The starting design is a nanobody modelled against a bacterial WbqC family protein, where it sits over a patch of surface loops. The structures and binding changes described here all come from computer modelling, and none has been measured.

Target: MKRIACHQPNFFPHLGFFRKLLMADVFVILDDVQFSRRSYTQRTLIKIQHTGKWLTVPVIKKGKYYQKIADVRIDNTRHWKKDHLMTFYYHYRAADYFDEIYPLLKDVYSEDFEFLMDFNMKGIRMIMSYLGIDKEFILSSELGIDKKGSEKILGIVKSLGGSVYVSGRGGSAYLVEEDFEREGIRIEFYPYPEPYPQLGFGFIKGLSIVDALFNIGMDTRRLIEP

Starting nanobody: QVKLEESGGGLVQAGGSLRLSCAASGRWDIINQVGWFRQTPGKERELVAAIYLKDGRTHYADSVKGRFTISRDNAKSTVYLQMNSLKPEDTAVYYCAAANYREYETYWGPGTQVTVSS

Structure prediction before any mutation:
């Protein structure tokens, strides 16, 4: 069985992204799909006491209604890197693993980036390195699949000789399961990760994985293991 | 599944003390964390203090740190908020909240008024 997973190159993604990464034999970065404003490619959710707060990378939008993720440029006229680092410091300085994680985040922000995807991929690779995940990426743009939505995902799986597509539960909203079944490809869905201690009050699901890293460090690896 | 009831509110002079209690009935065993929130008219509820029931780990808002102490008595299904050195700014309705992590549910009490006169 060859397990394929696909995902947009998200900004400090949630736990589900990394669970897919561990479950897959081949992981495809969807760099040639349409960028959506206010998507998880541009922003991620962090926790302030008992609520979520969006942390957003500013992008250049002028005259760009339908651009691929790989073409999105960061608006570096904004002091976004300093603002992000101050936000992490202020809201996570009390977390048990702050001293371990915060320097890693500073390193991600230390380089200048023109393209959003390049910044996002540096963040993803930092998290992989910290958690001991050793995976190679394939870019969907390199596969030459001229399709959209569910048809693109199916085309990717077929082109890579996959027999299983690994999906989060949100995939049921757009995947045409009958088309996969017709091609002899099984869709595997994975459950939500276990809750973990967060700062403040309550548990908020869907936060950036950096929330888990700040609060439980390397034990985050346990949450993402299938 | 869980019903919360606050007590111990009232009128107190600045510099005084109050002890709030939050008694739970129902399934205490499914609750991971209990917190105290407060709300003044026209504003959103703000977290004051929280305690994890299993290990006793606590969290405090900066505005109350050093003055308020949250504690638990699991045998009585009760959480307390000891409020010392009270200020007029502490005047609010105080709400107890209990979180069930597995079900993503929060249970709220009806609230108790605390008024601190200058």
């Amino acid at each position: 069985m060859k397990r394929i997973a696909c995902h947009q190159p998200n900004f400090f993604p949630h736990l589900g992204f990394f669970r897919k990464l561990l479950m897959a034999d081949v992981f495809v970065i969807l760099d040639d799909v349409q960028f959506s404003r206010r998507s998880y490619t541009q922003r991620t959710l962090i926790k302030i006491q008992h609520t979520g707060k969006w942390l957003t990378v500013p992008v250049i939008k002028k005259g760009k209604y339908y651009q691929k993720i790989a073409d999105v440029r960061i608006d570096n006229t904004r002091h976004w890197k300093k603002d992000h680092l101050m936000t992490f410091y202020y809201h996570y300085r009390a977390a048990d693993y702050f001293d371990e994680i915060y320097p890693l985040l500073k390193d991600v922000y230390s380089e200048d980036f023109e393209f959003l995807m390049d910044f996002n991929m540096k963040g993803i690779r930092m998290i992989m390195s910290y958690l001991g995940i050793d995976k190679e990426f394939i870019l969907s743009s390199e596969l030459g699949i001229d399709k959209k939505g569910s048809e693109k995902i199916l085309g990717i799986v077929k082109s890579l000789g996959g027999s299983v597509y690994v999906s989060g539960r949100g995939g049921s909203a757009y995947l045409v399961e009958e088309d996969f079944e017709r091609e002899g490809i099984r869709i595997e869905f994975y459950p939500y990760p276990e809750p973990y201690p967060q700062l403040g009050f309550g548990f908020i699901k869907g936060l950036s994985i950096v929330d888990a890293l700040f609060n439980i460090g390397m034990d985050t690896r346990r949450l993402i293991e299938p | 599944q869980v019903k919360l009831e606050e007590s111990g509110g009232g009128l107190v002079q600045a510099g005084g003390s109050l002890r709030l209690s939050c008694a739970a009935s129902g399934r205490w065993d499914i609750i991971n964390q209990v917190g105290w929130f407060r709300q003044t008219p026209g504003k959103e509820r703000e977290l004051v203090a929280a305690i994890y029931l299993k290990d006793g780990r606590t969290h405090y808002a900066d505005s109350v740190k050093g003055r308020f102490t949250i504690s638990r008595d699991n045998a009585k299904s009760t959480v307390y908020l000891q409020m010392n050195s009270l200020k007029p700014e502490d005047t609010a309705v105080y709400y107890c909240a209990a979180a069930n992590y597995r079900e993503y549910e929060t249970y709220w009490g009806p609230g108790t008024q605390v008024t601190v006169s200058s």

Numbering runs sequentially along each chain, with no antibody scheme. Target F201 is surrounded by binder Q33 in CDR1, F37 and L47 in the framework, and A97, A99 and T106 in CDR3. Binder Q33 also hydrogen-bonds to the backbone of target G200 and G202, while binder Y101 rests against target P195, G202 and F203. All edits are to the binder, and each variant is compared with the reference, the best design so far.

Q: What follows from G to T at position 35, A to V at 99 and Y to R at 101?

A: The variant underperforms badly in silico, with no reliable pose. Binder G35 grazes target F201 and A99 lies against it, so branched replacements may crowd that ring. Arginine also brings charge to the largely nonpolar patch under binder Y101.

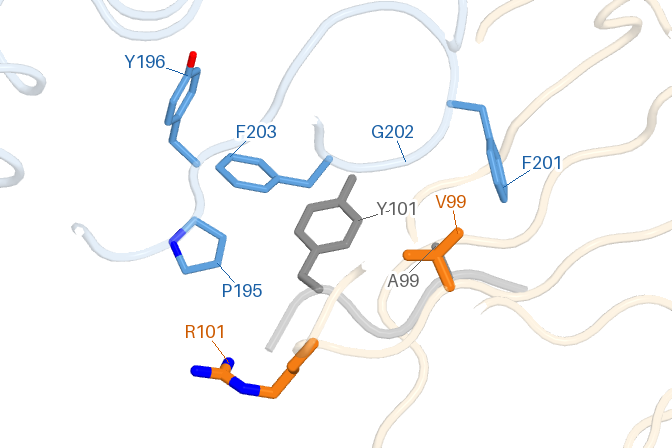
Edits at 99 and 101, overlaid on the reference pose near target P195, F201 and F203, with old side chains gray, new ones orange and target residues blue. In every panel, a dashed line is a polar contact in that particular model; the text counts only contacts that most of the models share.

Q: How about H to L at position 59, A to L at 97 and A to S at 99?

A: Binding is predicted to weaken sharply, and no dependable pose emerges. In the reference, binder H59 in CDR2 touches target G200 and both alanines touch target F201. Leucine at 97 may be too bulky there, and serine too polar.

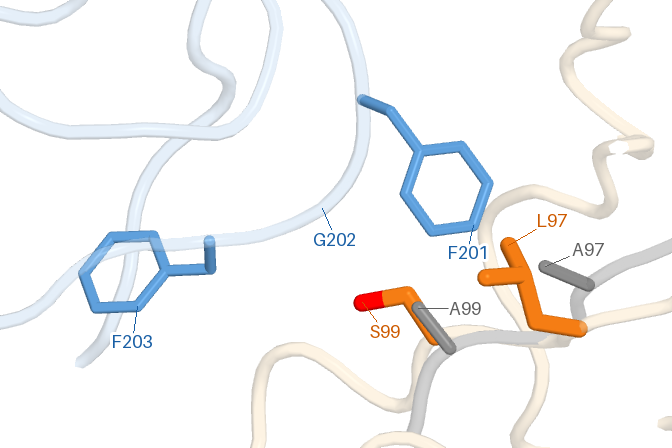
A to L at 97 and A to S at 99, near target F201, G202 and F203.

Q: What about Q to V at position 33 with Y to D at 101?

A: This pair is predicted to weaken binding greatly, and its placement is uncertain. Valine's side chain cannot make the hydrogen bonds of binder Q33, and aspartate replaces the ring covering target P195 and F203 with a small charged group.

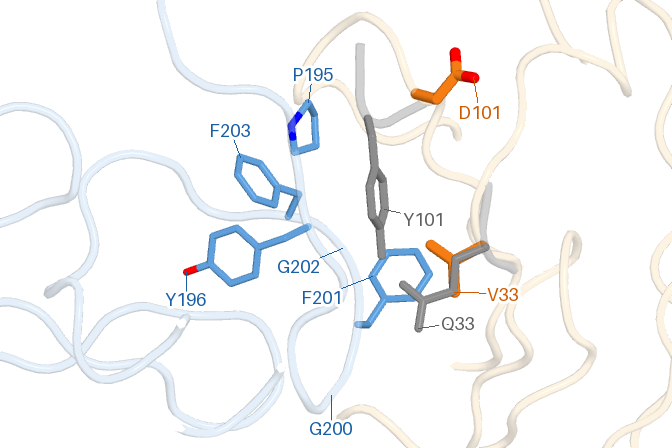
Edits at 33 and 101, overlaid on the reference pose near target P195, G200, G202 and F203.

Q: How does A to V at position 50 fare with Y to F at 101 and Y to E at 104?

A: The variant outperforms in silico and becomes the reference. Binder V50 in CDR2 presses on target F201, which alanine only brushed. Binder F101 keeps tyrosine's contacts, suggesting the hydroxyl is dispensable. Binder E104 gives up target F203 but stays against target K205, whose positive charge may suit it. No single edit can be credited.

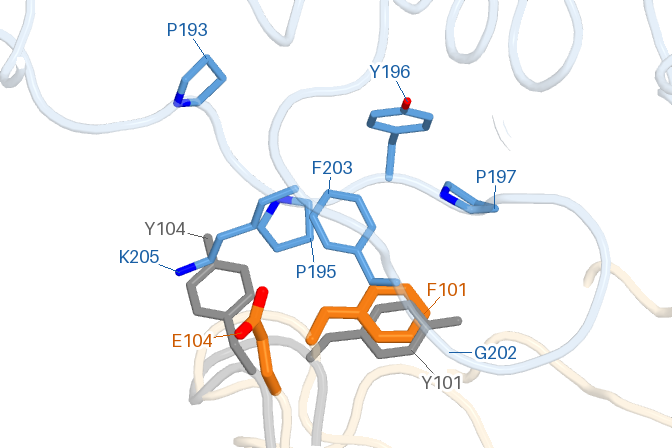
Y to F at 101 and Y to E at 104, near target P195, F203 and K205.

Q: What comes of V to A at position 50, K to S at 54 and F to M at 101?

A: Predicted binding is essentially unchanged, so the reference stays. Binder A50 eases away from target F201, and position 54 has no stable contact either way. Binder M101 still covers target P195, G202 and F203, so a flexible nonpolar chain apparently can stand in for the ring.

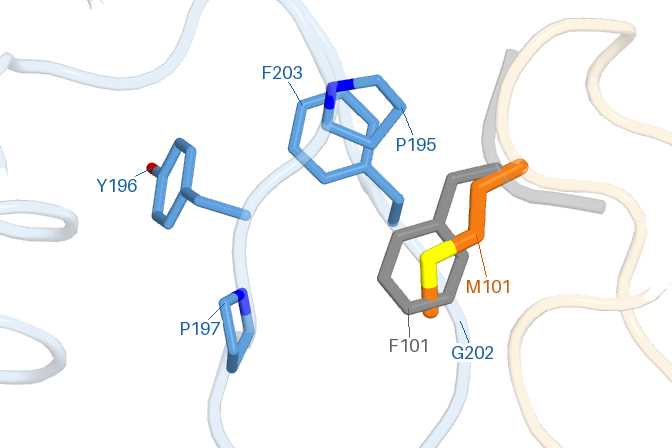
F to M at 101, near target P195, G202 and F203.

Q: And F to E at position 101 with E to D at 104?

A: The pair underperforms by a wide margin in silico. Binder E101 only skims target P195, leaving the nonpolar patch largely uncovered, and the shorter D104 no longer reaches target K205. The salt bridge from binder R57 to target D96 also disappears.

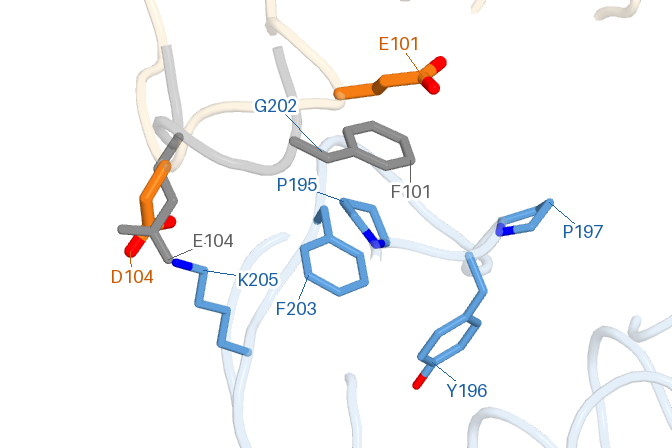
F to E at 101 and E to D at 104, near target P195, F203 and K205.

Q: What happens with K to I at position 54, A to E at 99 and F to L at 101?

A: Predicted binding weakens greatly, with no trustworthy pose. Binder K54 has no lasting contact to lose. Glutamate at 99 would push a charge against target F201, a plausible problem, though leucine at 101 may contribute.

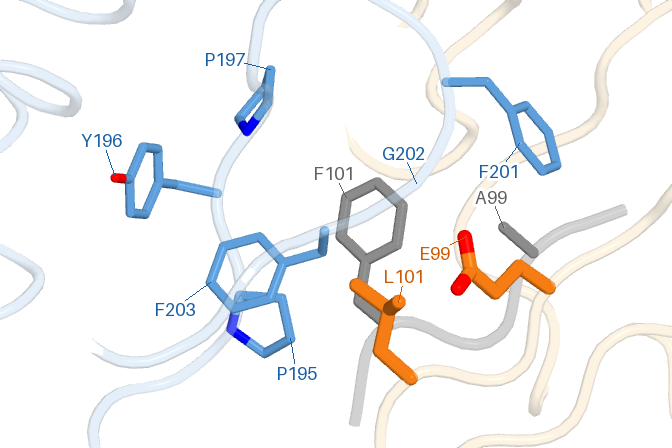
A to E at 99 and F to L at 101, near target P195, F201 and F203.

Q: How does the binder take R to P at position 57 and A to P at 98?

A: It underperforms severely in silico and cannot be placed reliably. Proline cannot replace binder R57's salt bridge to target D96 or its hydrogen bond to the backbone of target N215. At 98, which only grazes target F201, proline may distort the base of CDR3.

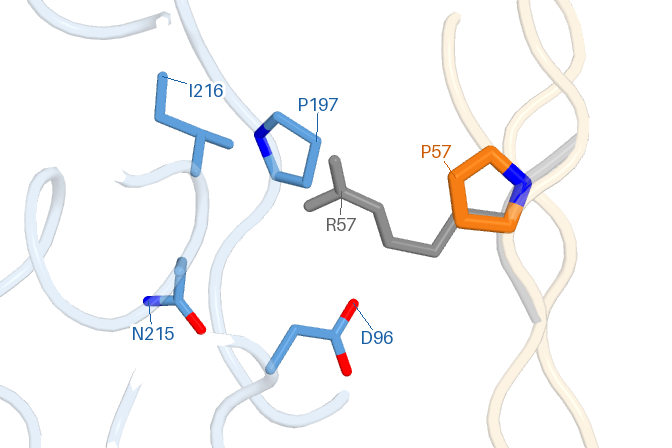
R to P at 57, overlaid on the reference pose near target D96, P197 and N215.

Q: What results from Q to N at position 33 and V to A at 50?

A: These edits are predicted to strengthen binding, and both are carried into the new reference. Binder N33 keeps glutamine's hydrogen bonds to target G200 and G202, and A50 still meets target F201. Binder F37 and H59 regain contact with target H50 and G200, respectively. The smaller side chains may allow closer seating.

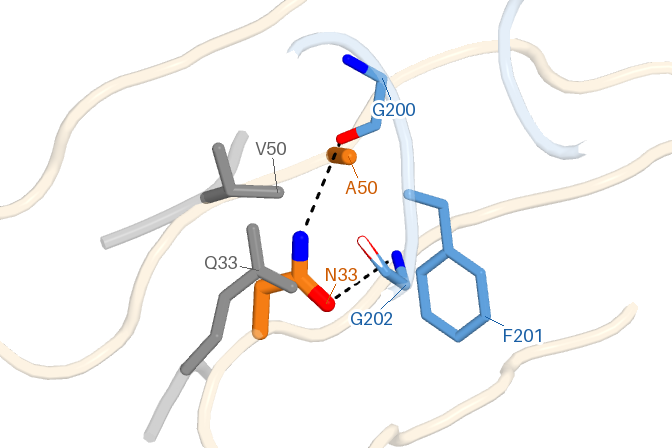
Q to N at 33 and V to A at 50, near target G200, F201 and G202.

Q: What about A to L at position 50, R to N at 57 and F to Y at 101?

A: The variant underperforms in silico. The pose shifts, with binder L50 now reaching target Q49 and N33 losing target F201 and G202. Binder N57 trades the salt bridge for a hydrogen bond to the backbone of target Y90, while Y101 leaves its patch to hydrogen-bond with target D96. Tyrosine fits that patch in the starting design, so the other edits may drive the move.

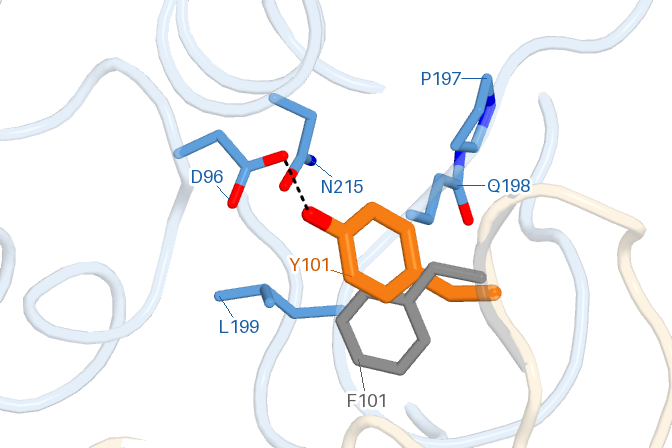
F to Y at 101, with the reference overlaid on the variant's pose near target D96, P197 and Q198.

Q: How do G to W at position 35, A to H at 50 and F to M at 101 fare?

A: They are predicted to weaken binding drastically, and no convincing pose appears. Methionine at 101 is tolerated in an earlier variant, so the likelier trouble is large rings replacing tiny residues beside target F201.

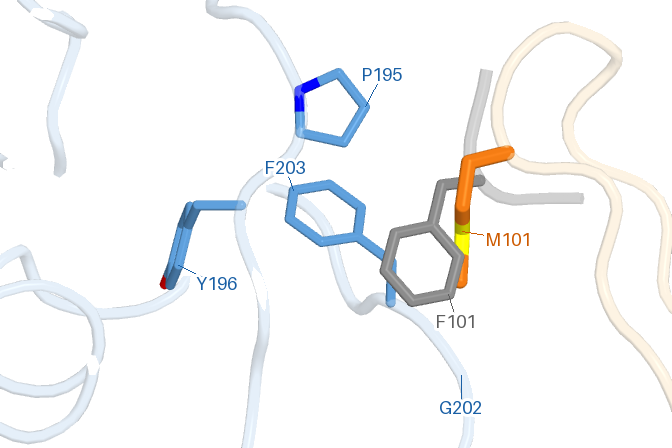
F to M at 101, overlaid on the reference pose near target P195, G202 and F203.

Q: What follows from Y to R at position 52, A to L at 98 and R to Y at 102?

A: In silico, the variant underperforms heavily, with its pose unresolved. It removes binder Y52, which rests on target P197 and hydrogen-bonds to the backbone of target Q198, and binder R102, which pairs with target E194. It also adds bulk near target F201. Any of these could matter.

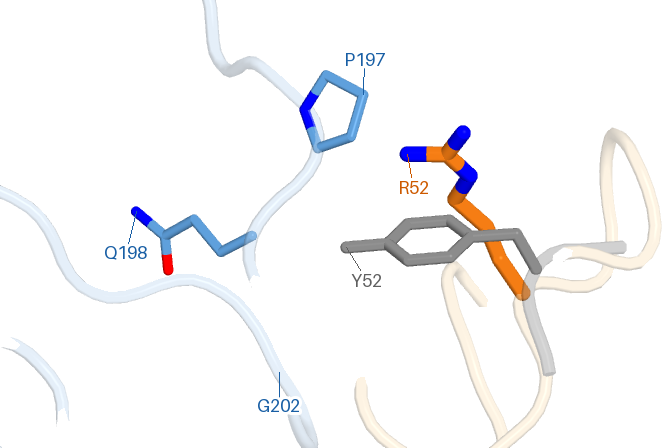
Y to R at 52, near target P197, Q198 and G202.

Q: And V to A at position 34, H to S at 59 and F to I at 101?

A: Binding is predicted to weaken greatly. Binder position 34 still only brushes target F201, and I101 keeps the ring's partners. Binder S59 gains a hydrogen bond to the backbone of target G200 as N33 loses its own. These modest changes do not explain so large a drop.

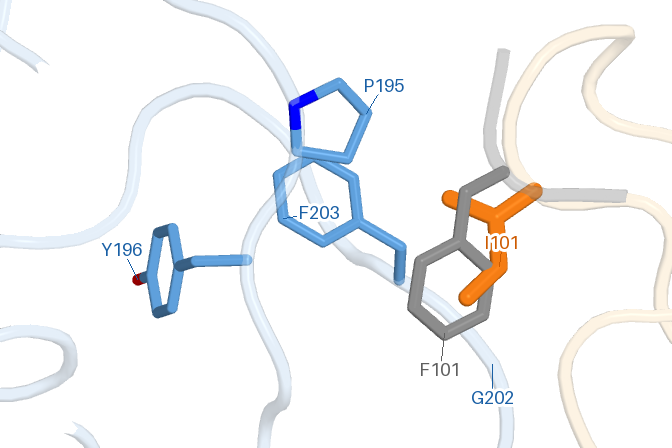
F to I at 101, near target P195, G202 and F203.

Q: What comes of N to H at position 33, R to H at 57 and F to L at 101?

A: The variant underperforms steeply in silico. In a shifted pose, binder H33 bonds to target Q49 and G200 but loses G202, and H57 leaves target D96 for Y90 and R93. Binder L101 merely grazes target P197, and L47 lets go of target F201. The new hydrogen bonds apparently cannot offset the lost packing and charge pairing.

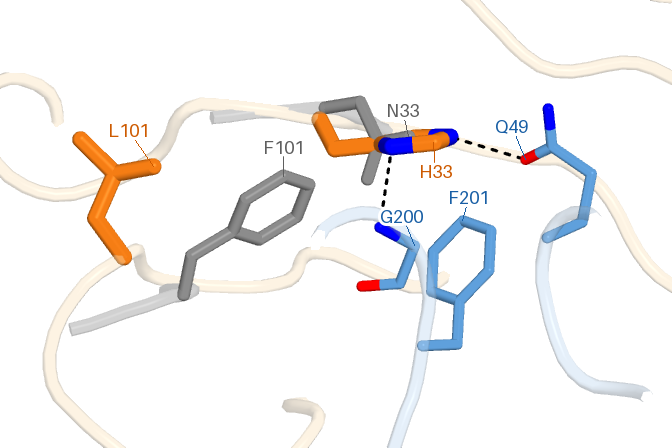
Edits at 33 and 101, with the reference overlaid on the variant's pose near target Q49, G200 and F201.

Q: How about A to S at position 99 with E to L at 105?

A: The pair is predicted to weaken binding severely. Binder S99 still touches target F201 and adds a hydrogen bond to the backbone of target G200, but the pose moves and binder N33 loses its bonds to target G200 and G202. Position 105 makes no persistent contact, though an indirect effect on CDR3 is possible.

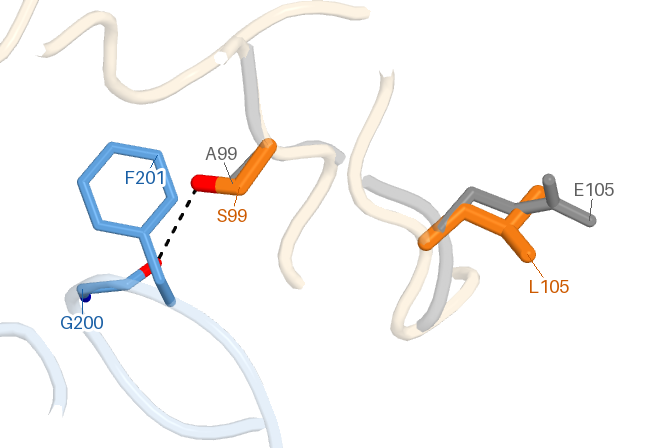
Edits at 99 and 105, with the reference overlaid on the variant's pose near target G200 and F201.

Q: What happens with A to D at position 98, E to Q at 104 and T to I at 106?

A: The variant underperforms greatly in silico and lacks a credible pose. Neutral glutamine cannot keep binder E104's salt bridge to target K205. Aspartate adds charge near target F201, and isoleucine may crowd that ring where binder T106 fits.

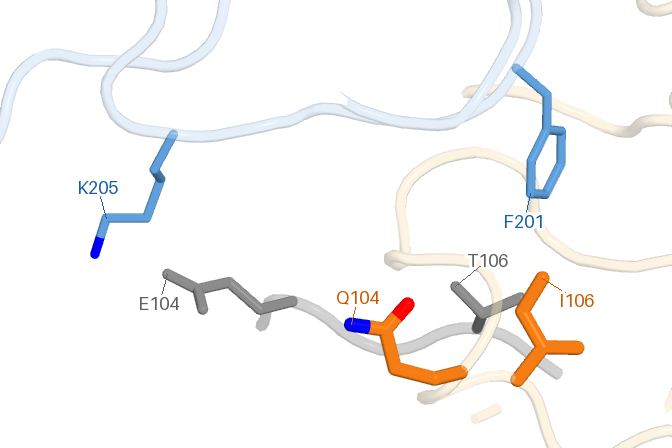
Edits at 104 and 106, overlaid on the reference pose near target F201 and K205.

Q: What results from V to L at position 34, A to S at 98 and F to W at 101?

A: Predicted binding weakens sharply. Binder positions 34 and 98 remain at the fringe of target F201. Binder W101 extends to target Y196 and P197 and hydrogen-bonds to the backbone of target G202, while binder Y52 loses its bond to target Q198. The contacts alone do not account for the decline.

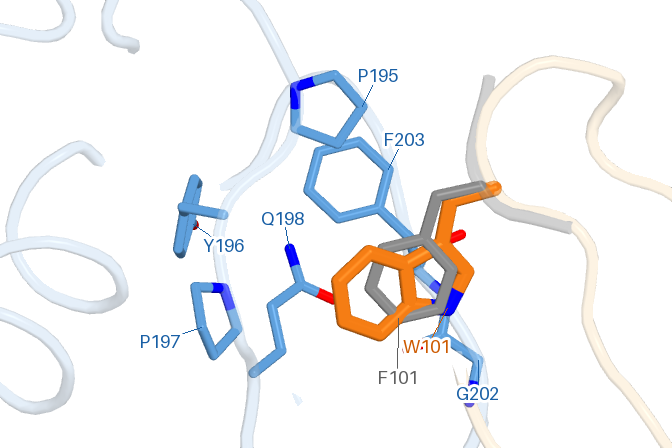
F to W at 101, near target P195, Y196, P197, G202 and F203.

The best design overall carries Q to N at position 33, Y to F at 101 and Y to E at 104. It far outperforms the start in silico, with moderate confidence in its modelled interface.

Final nanobody: QVKLEESGGGLVQAGGSLRLSCAASGRWDIINNVGWFRQTPGKERELVAAIYLKDGRTHYADSVKGRFTISRDNAKSTVYLQMNSLKPEDTAVYYCAAANFREEETYWGPGTQVTVSS

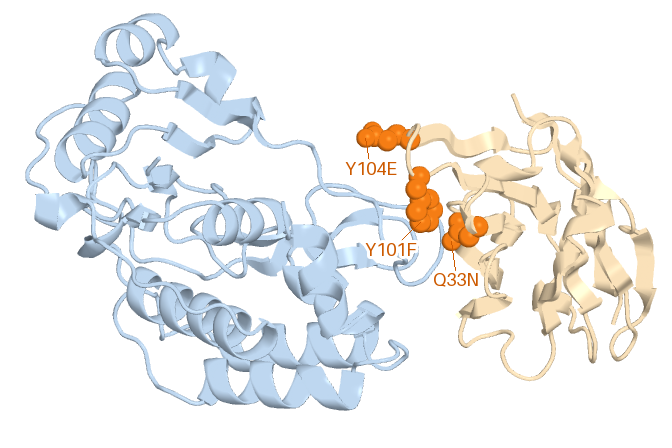
The final complex, with the target pale blue, the binder pale orange and side chains that differ from the start as orange spheres.

The predictions favor a snug pocket around target F201, lined by binder F37, L47 and T106 and by alanines at 50, 97 and 99. They favor an amide at binder 33 for the backbone of target G200 and G202, Y52 against target P197 and Q198, and phenylalanine, or perhaps methionine, at 101 over target P195 and F203. Around this core, binder R57, D62, R102 and E104 form salt bridges with target D96, R93, E194 and K205, respectively. Because the edits come in groups, individual effects remain inferences, but the pattern argues against bulk or charge around target F201, charge at binder 101, and trading established packing or salt bridges for new hydrogen bonds.